Q: How can a small protein grip a mostly helical surface where oily side chains lie among charged ones? The target is an ArsR-family transcriptional regulator from Rhizobiaceae.

Its sequence: MNETQAMKAAAGIQAISNAVRIRMIQIMLQGELQVGDLAAKVGLSQSATSQHLQKFKRAGLLVQRKDKQWRYCAIEPKRVEILKRLISAGEERVTASPRTPAQA

The starting 94-residue minibinder: QSESELLARKYGEKGLDELFEFVRSFGGEKEIIEGLKLLRNIYKSEAKKSKKRIKENKKASEEDRKYQARLEKNLKKVEKYLKAAEKKEKKEKQ

Modelled complex:
């Protein structure tokens, strides 16, 4: 076991300590997608999105794949279940004004 | 606002066990210890800031006091997990 592996838990905590990165996790848990599509969904430039993705990569939460000129990103398969539970457990405990969809 | 405050508010009493499992999922006793130390520092720092705000604010709300109490409870829980992890690592090195 090397020094890089010894630091991944701290990197993991850092990765989930940002609101934009939480949204990125939620999006990537829906399935693999192109980096450009992720950037559009979170309202950031591709450069800014790549900087956030680097934080996931350092923590071992991200897999990336190239298909010709297309770059894809996804949650590391071994991390999917723990991240799903973590995201669910981290929901705001705000019950004063529940967010309902627009009244249909 | 800060990453530390966001984490402390997002993973209060109900979510802390899942946050511990997330830390443990990285494996390795040193990894777990370093992650738990970071969590301890986060909750300790946030509890200190919250306590100072309450002391300096004559109109501390019920919500402020509940948040302070939650931070201190979570800090104690993280310290318990950290001590257990450090004990396990020490035993394994023997």
């Amino acid at each position: 076991m090397n020094e890089t592996q010894a630091m991944k838990a701290a990197a993991g905590i850092q990765a989930i300590s940002n609101a934009v990165r939480i949204r990125m996790i939620q999006i990537m848990l829906q399935g693999e997608l192109q980096v450009g599509d992720l950037a559009a969904k979170v309202g950031l430039s591709q450069s800014a999105t790549s900087q956030h993705l680097q934080k996931f990569k350092r923590a071992g939460l991200l897999v990336q794949r190239k298909d010709k000129q297309w770059r894809y990103c996804a949650i590391e398969p071994k991390r999917v279940e723990i991240l799903k539970r973590l995201i669910s457990a981290g929901e705001e405990r705000v019950t004063a004004s529940p967010r309902t969809p627009a009244q249909a | 606002q800060s990453e530390s405050e966001l984490l402390a508010r997002k993973y209060g009493e109900k979510g802390l066990d899942e946050l511990f499992e997330f830390v443990r999922s990285f494996g390795g006793e040193k990894e777990i210890i370093e992650g738990l130390k970071l969590l301890r520092n986060i909750y300790k720092s946030e509890a200190k800031k919250s306590k100072k705000r309450i002391k300096e604010n004559k109109k501390a709300s019920e919500e402020d006091r509940k948040y302070q109490a939650r931070l201190e409870k979570n800090l104690k829980k993280v310290e318990k997990y950290l001590k257990a992890a450090e004990k396990k690592e020490k035993k394994e090195k023997q």

A: It has to cover nonpolar patches while leaving polar groups with water or a partner. All structures and outcomes here are computed, not measured. Each trial edits the template, meaning the best binder so far, and is compared with it.

Q: Is binding worse or better with E3W+F22L+F26T?

A: Far worse, by prediction. In the template, binder Phe22, on helix 2, nestles among target Ile16, Leu61, Ile82, Leu83 and Leu86. Binder Phe26, in the next loop, covers target Ala9, and binder Glu3, on helix 1, pairs with target Arg21. Smaller side chains may underfill the rings' sites, but the variant cannot be placed reliably.

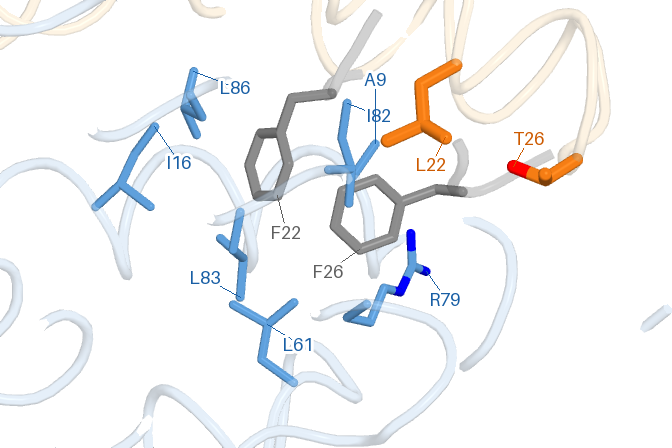
F22L+F26T laid onto the template's pose, with old side chains gray, new ones orange, and target residues, including Ala9, Ile16 and Leu86, blue. The close-ups each come from a single predicted structure, whose polar contacts are dashed; the text counts only contacts that most of the models share.

Q: Would you expect E3Q+E18L to destabilise the complex?

A: Yes, it is likely destabilised. Binder Glu3 and Glu18 lose their salt bridges to target Arg21 and Arg85. Binder Glu21 picks up the latter arginine, apparently without making up the loss.

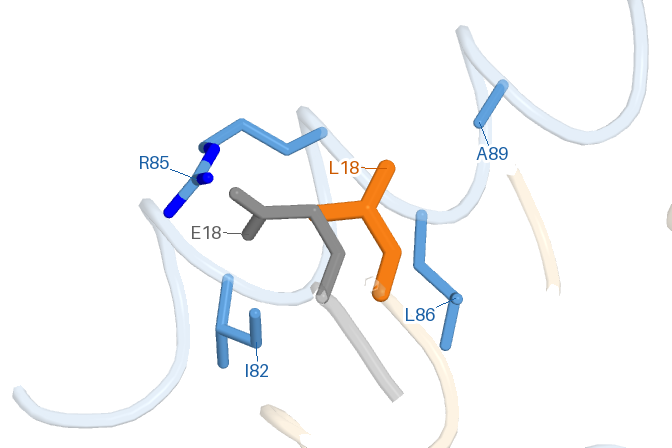
E18L beside target Arg85, Leu86 and Ala89.

Q: How does L19F+L38Y alter recognition of the target?

A: Predicted recognition worsens greatly. Binder Phe19 reaches beyond target Leu86 to Ile13 and Ile16, while binder Tyr38, on helix 3, keeps target Ile13 but loses Ala10. Binder Tyr11 also loses its hydrogen bond to target Leu86's backbone, so the added bulk may disturb the surrounding fit.

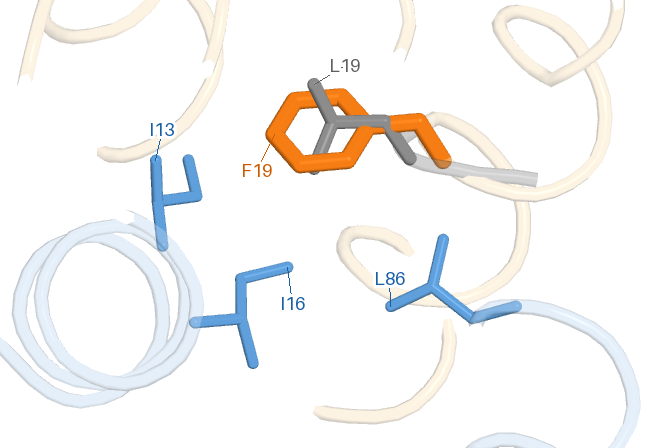
L19F beside target Ile13, Ile16 and Leu86.

Q: Is E3Q+G35I affinity-enhancing, affinity-reducing or neutral?

A: Strongly affinity-reducing, as modelled. Binder Gln3 lacks the salt bridge to target Arg21. On binder helix 3, Ile35 presses against target Ala9, Ala10 and Ile13, and binder Leu38 loses the last two. A branched side chain in place of glycine may wedge the helices apart.

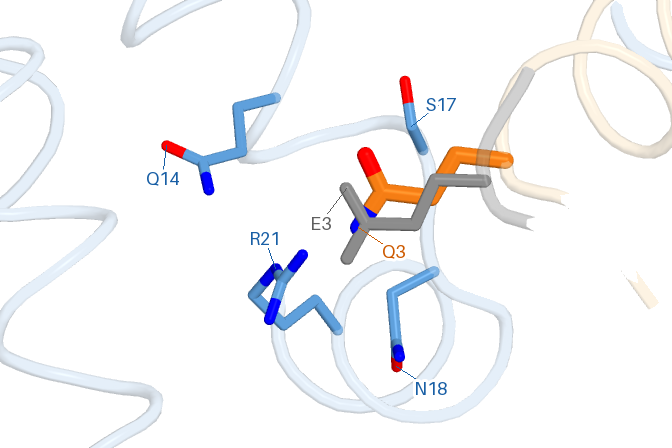
E3Q beside target Ser17, Asn18 and Arg21.

Q: What's the effect of F22Y+L39Y on binding?

A: Negative, and heavily so in the prediction. Binder Tyr22 hydrogen-bonds to target Gly12's backbone but loses Leu61, while binder Tyr39 touches target Ile13 as leucine does. Burying a hydroxyl in an oily pocket may cost more than the bond repays, though neither edit is tested alone.

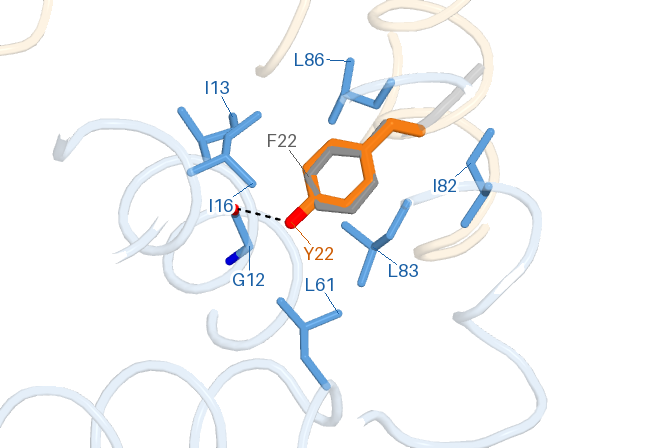
F22Y among target Gly12, Ile16, Leu61 and Leu86.

Q: Is binding worse or better with S4G+F26Y+E31A?

A: Better, by prediction, and all three edits enter the template. Binder Tyr26 stays against target Lys8, Ala9 and Arg79, adding hydrogen bonds to Arg79 and the backbone of Ala59, so a hydroxyl seems to suit this spot. Binder Ala31 gives up glutamate's bonds to the target backbone and touches only target Ala6. Binder position 4 makes no lasting contact either way. The credit cannot be divided among them.

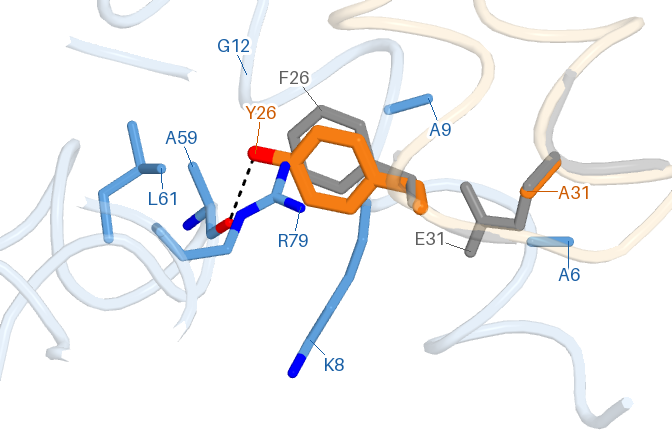
F26Y+E31A beside target Ala6, Lys8, Ala59 and Arg79.

Q: Would you expect E3R+F22V to destabilise the complex?

A: Yes, it is likely much less stable. Binder Val22 reaches only Ile82 in the target's pocket, binder Arg3 cannot pair with target Arg21, and the binder shifts. An emptied pocket and a reversed charge could both contribute.

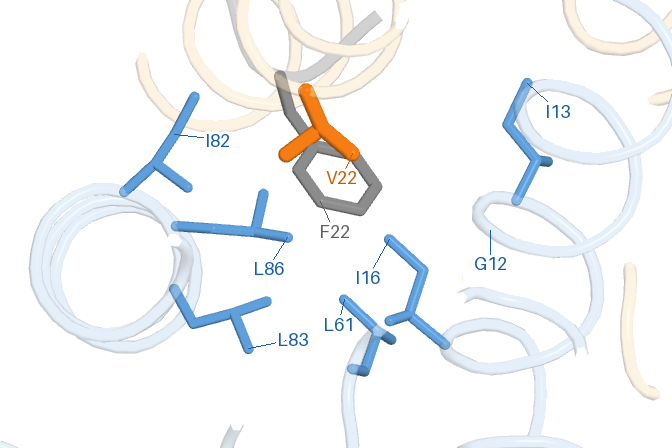
F22V among target Ile16, Leu61, Ile82 and Leu86.

Q: How does E3H+I42F alter recognition?

A: Predicted recognition is about unchanged, so the template stays. Binder His3 trades target Asn18 and Arg21 for a hydrogen bond to Ser17's backbone. Binder Phe42 settles against target Ile13 and Ser17, but binder Leu39 and Phe22 lose that isoleucine. Gains and losses may cancel.

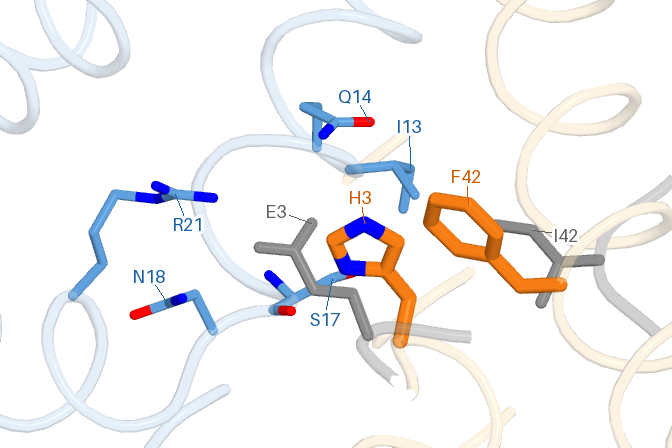
E3H+I42F beside target Ile13, Ser17 and Arg21.

Q: How would you classify the affinity effect of K10Y+G27E?

A: Affinity-enhancing, as modelled, and both edits join the template. On helix 1, binder Tyr10 gives up lysine's salt bridge with target Glu92, keeps Ile22 and the backbone bond with Glu91, and spreads over Gly90, Val94 and Thr95. Binder Tyr11 moves its hydrogen bond from target Leu86 to Ile16. Binder Glu27 only grazes target Gln5, so the ring's broad packing is the likelier cause, though it is not isolated.

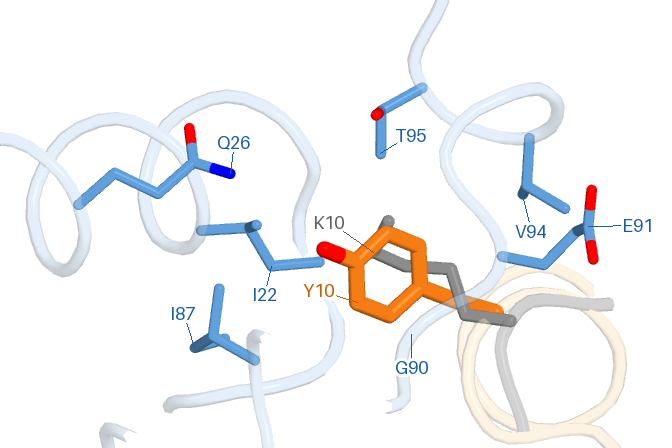
K10Y beside target Ile22, Gly90, Glu91, Val94 and Thr95.

Q: What does Y10A+Y11I+E18L do to binding?

A: Negative, by a large predicted margin. Binder Ala10 has only a backbone bond with target Gly90, binder Ile11 hardly reaches the target, and binder Leu18 cannot form the salt bridge with target Arg85. Removing both rings probably leaves much of this patch uncovered.

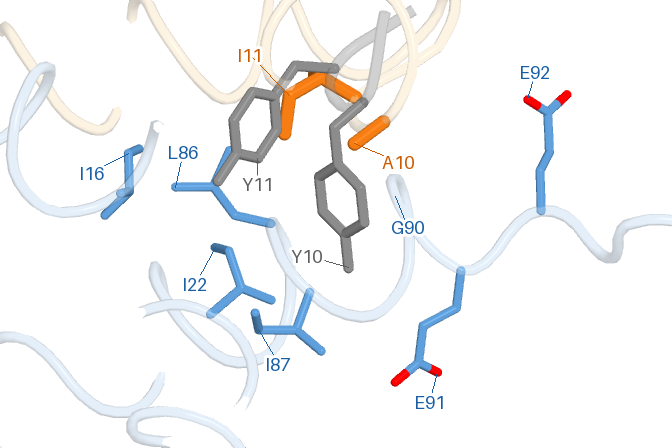
Y10A+Y11I beside target Ile16, Ile22, Leu86 and Gly90.

Q: Is binding worse or better with E3D+E21R?

A: Neither; predicted binding is about the same, and the template stays. The shorter binder Asp3 loses target Asn18 and Arg21, and binder Arg21 brings a like charge near target Arg85. New packing elsewhere on target Ile13 and Gln14 may compensate, or these charges may matter little.

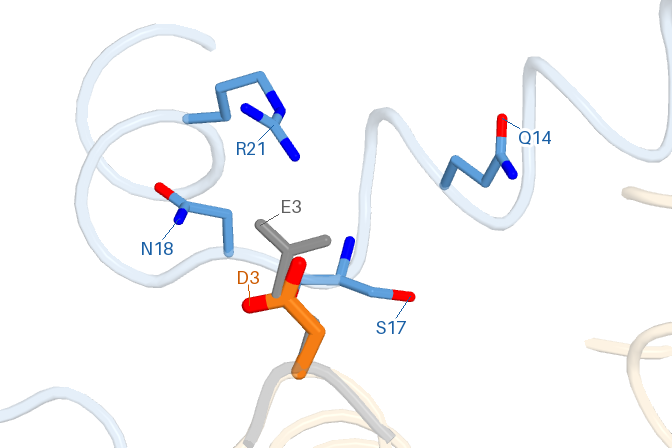
E3D beside target Ser17, Asn18 and Arg21.

Q: Would you expect G35Y+E63W to destabilise the complex?

A: Yes, it is likely destabilised severely. Binder Tyr35 finds no stable contact, and its helix 3 neighbours Lys30 and Glu34 lose target Ala6 and Met7. Binder Trp63, on helix 4, newly touches target Arg99. As with isoleucine, there may be too little room at binder position 35.

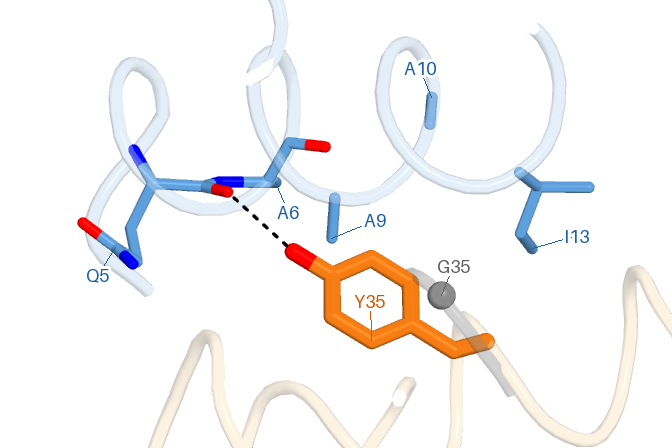
G35Y beside target Ala9, Ala10 and Ile13.

Q: How does Y26Q+K30V alter recognition?

A: Predicted recognition worsens. Binder Gln26 merely brushes target Lys8 and Ala9, without the ring's packing on Arg79 or its bond to Ala59. Binder position 30 moves from target Ala6 to Gln5. A flexible amide seems a poor substitute for a flat ring.

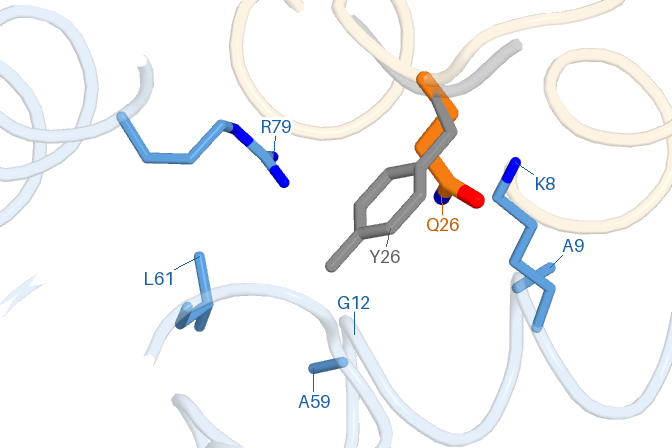
Y26Q beside target Lys8, Ala9, Ala59 and Arg79.

Q: Is G15V+K30L affinity-enhancing, affinity-reducing or neutral?

A: Sharply affinity-reducing, as computed. Binder Val15, on helix 2, rests on target Ala89, which glycine only skims, and binder Leu30 meets target Met1 instead of Ala6. Binder Tyr10 loses its backbone bond with target Glu91. Valine may crowd a close approach between helices.

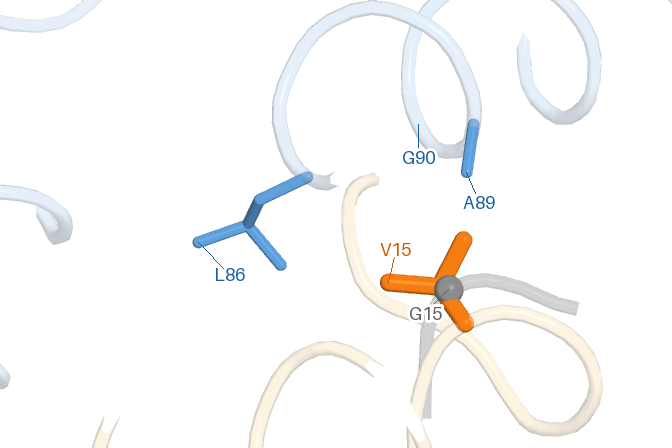
G15V beside target Leu86, Ala89 and Gly90.

Q: What's the effect of Y10K+A31E on binding?

A: Negative, in the prediction. Both edits restore starting residues. Binder Lys10 touches target Ile22 and Gly90 but misses Glu91, Val94 and Thr95, while binder Glu31 regains a bond to target Lys8's backbone. Binder Glu27 remains, which fits the idea that the tyrosine drives the earlier gain, although the second edit clouds the comparison.

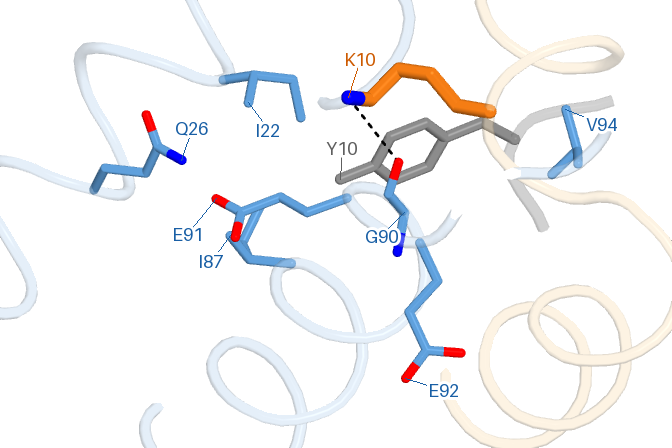
Y10K beside target Ile22, Gly90, Glu91 and Val94.

Q: Is binding worse or better with Y10L+L39K?

A: Far worse, as modelled. The binder shifts, its Leu10 landing on target Ser17 and Ala19 and its Glu3 losing its contacts. Binder Lys39 abandons target Ile13, plausibly because a charge is ill suited to that oily surface.

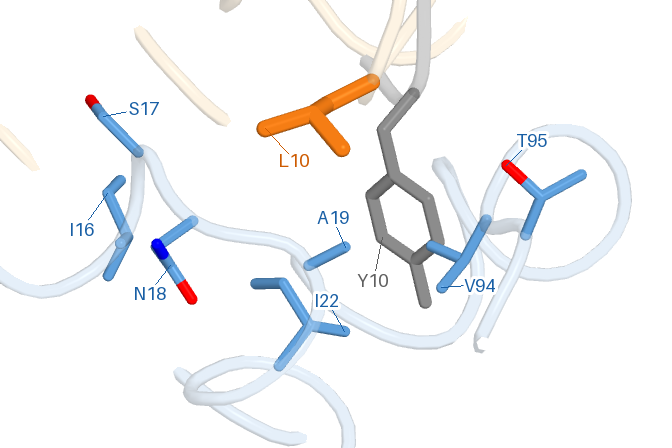
Y10L with target Ser17, Ala19, Ile22 and Val94.

Q: Would you expect L6R+Y10A to destabilise the complex?

A: Yes, it is likely destabilised. Binder Arg6 keeps target Ala19 but loses leucine's contacts with Ser17 and Asn18. Binder Ala10 scarcely reaches target Ala89 and Gly90, again suggesting that a methyl group cannot cover what the ring does.

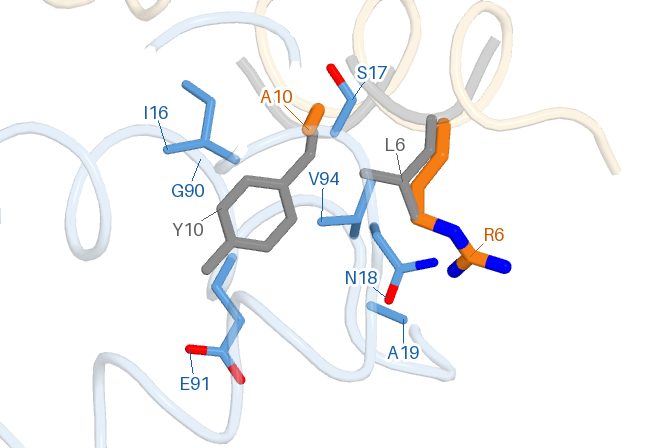
L6R+Y10A with target Ser17, Ala19, Gly90 and Val94.

Q: Which design comes out best overall?

A: The one carrying S4G+F26Y+E31A and K10Y+G27E. It is predicted to bind far better than the start, with a confidently modelled interface.

Its sequence: QSEGELLARYYGEKGLDELFEFVRSYEGEKAIIEGLKLLRNIYKSEAKKSKKRIKENKKASEEDRKYQARLEKNLKKVEKYLKAAEKKEKKEKQ

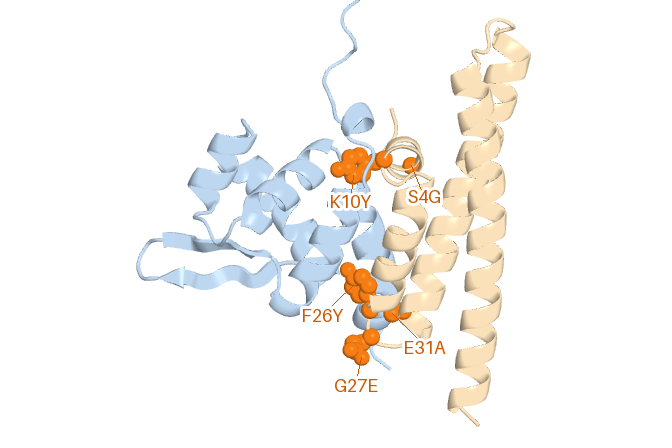
The whole final complex, with the target pale blue, the binder pale orange and side chains that differ from the start as orange spheres.

Q: So what does this target want from a binder?

A: The predictions favor aromatic rings matched to their surroundings, though every trial combines edits, so single-position preferences are inferences. Binder Phe22 fills the nonpolar pocket formed by target Ile16, Leu61, Ile82, Leu83 and Leu86. Binder Tyr26 lies against target Lys8, Ala9 and Arg79 while hydrogen-bonding to Ala59. Binder Tyr10 spans target Ile22 and the stretch around Glu91 and Val94, with binder Tyr11 alongside on target Ile16 and Leu86.

Around these, they favor binder Leu38 and Leu39 on target Ile13, binder Leu6 near target Ser17, and binder Glu18 opposite target Arg85. Small residues suit binder positions 15, 31 and 35. Binder Glu3 looks more negotiable, since variants with histidine or aspartate hold level. The predictions argue against shrinking the rings, adding a hydroxyl at binder position 22, putting a charge at 39, or adding bulk at 15, 19, 35 or 38, even where that creates new contacts.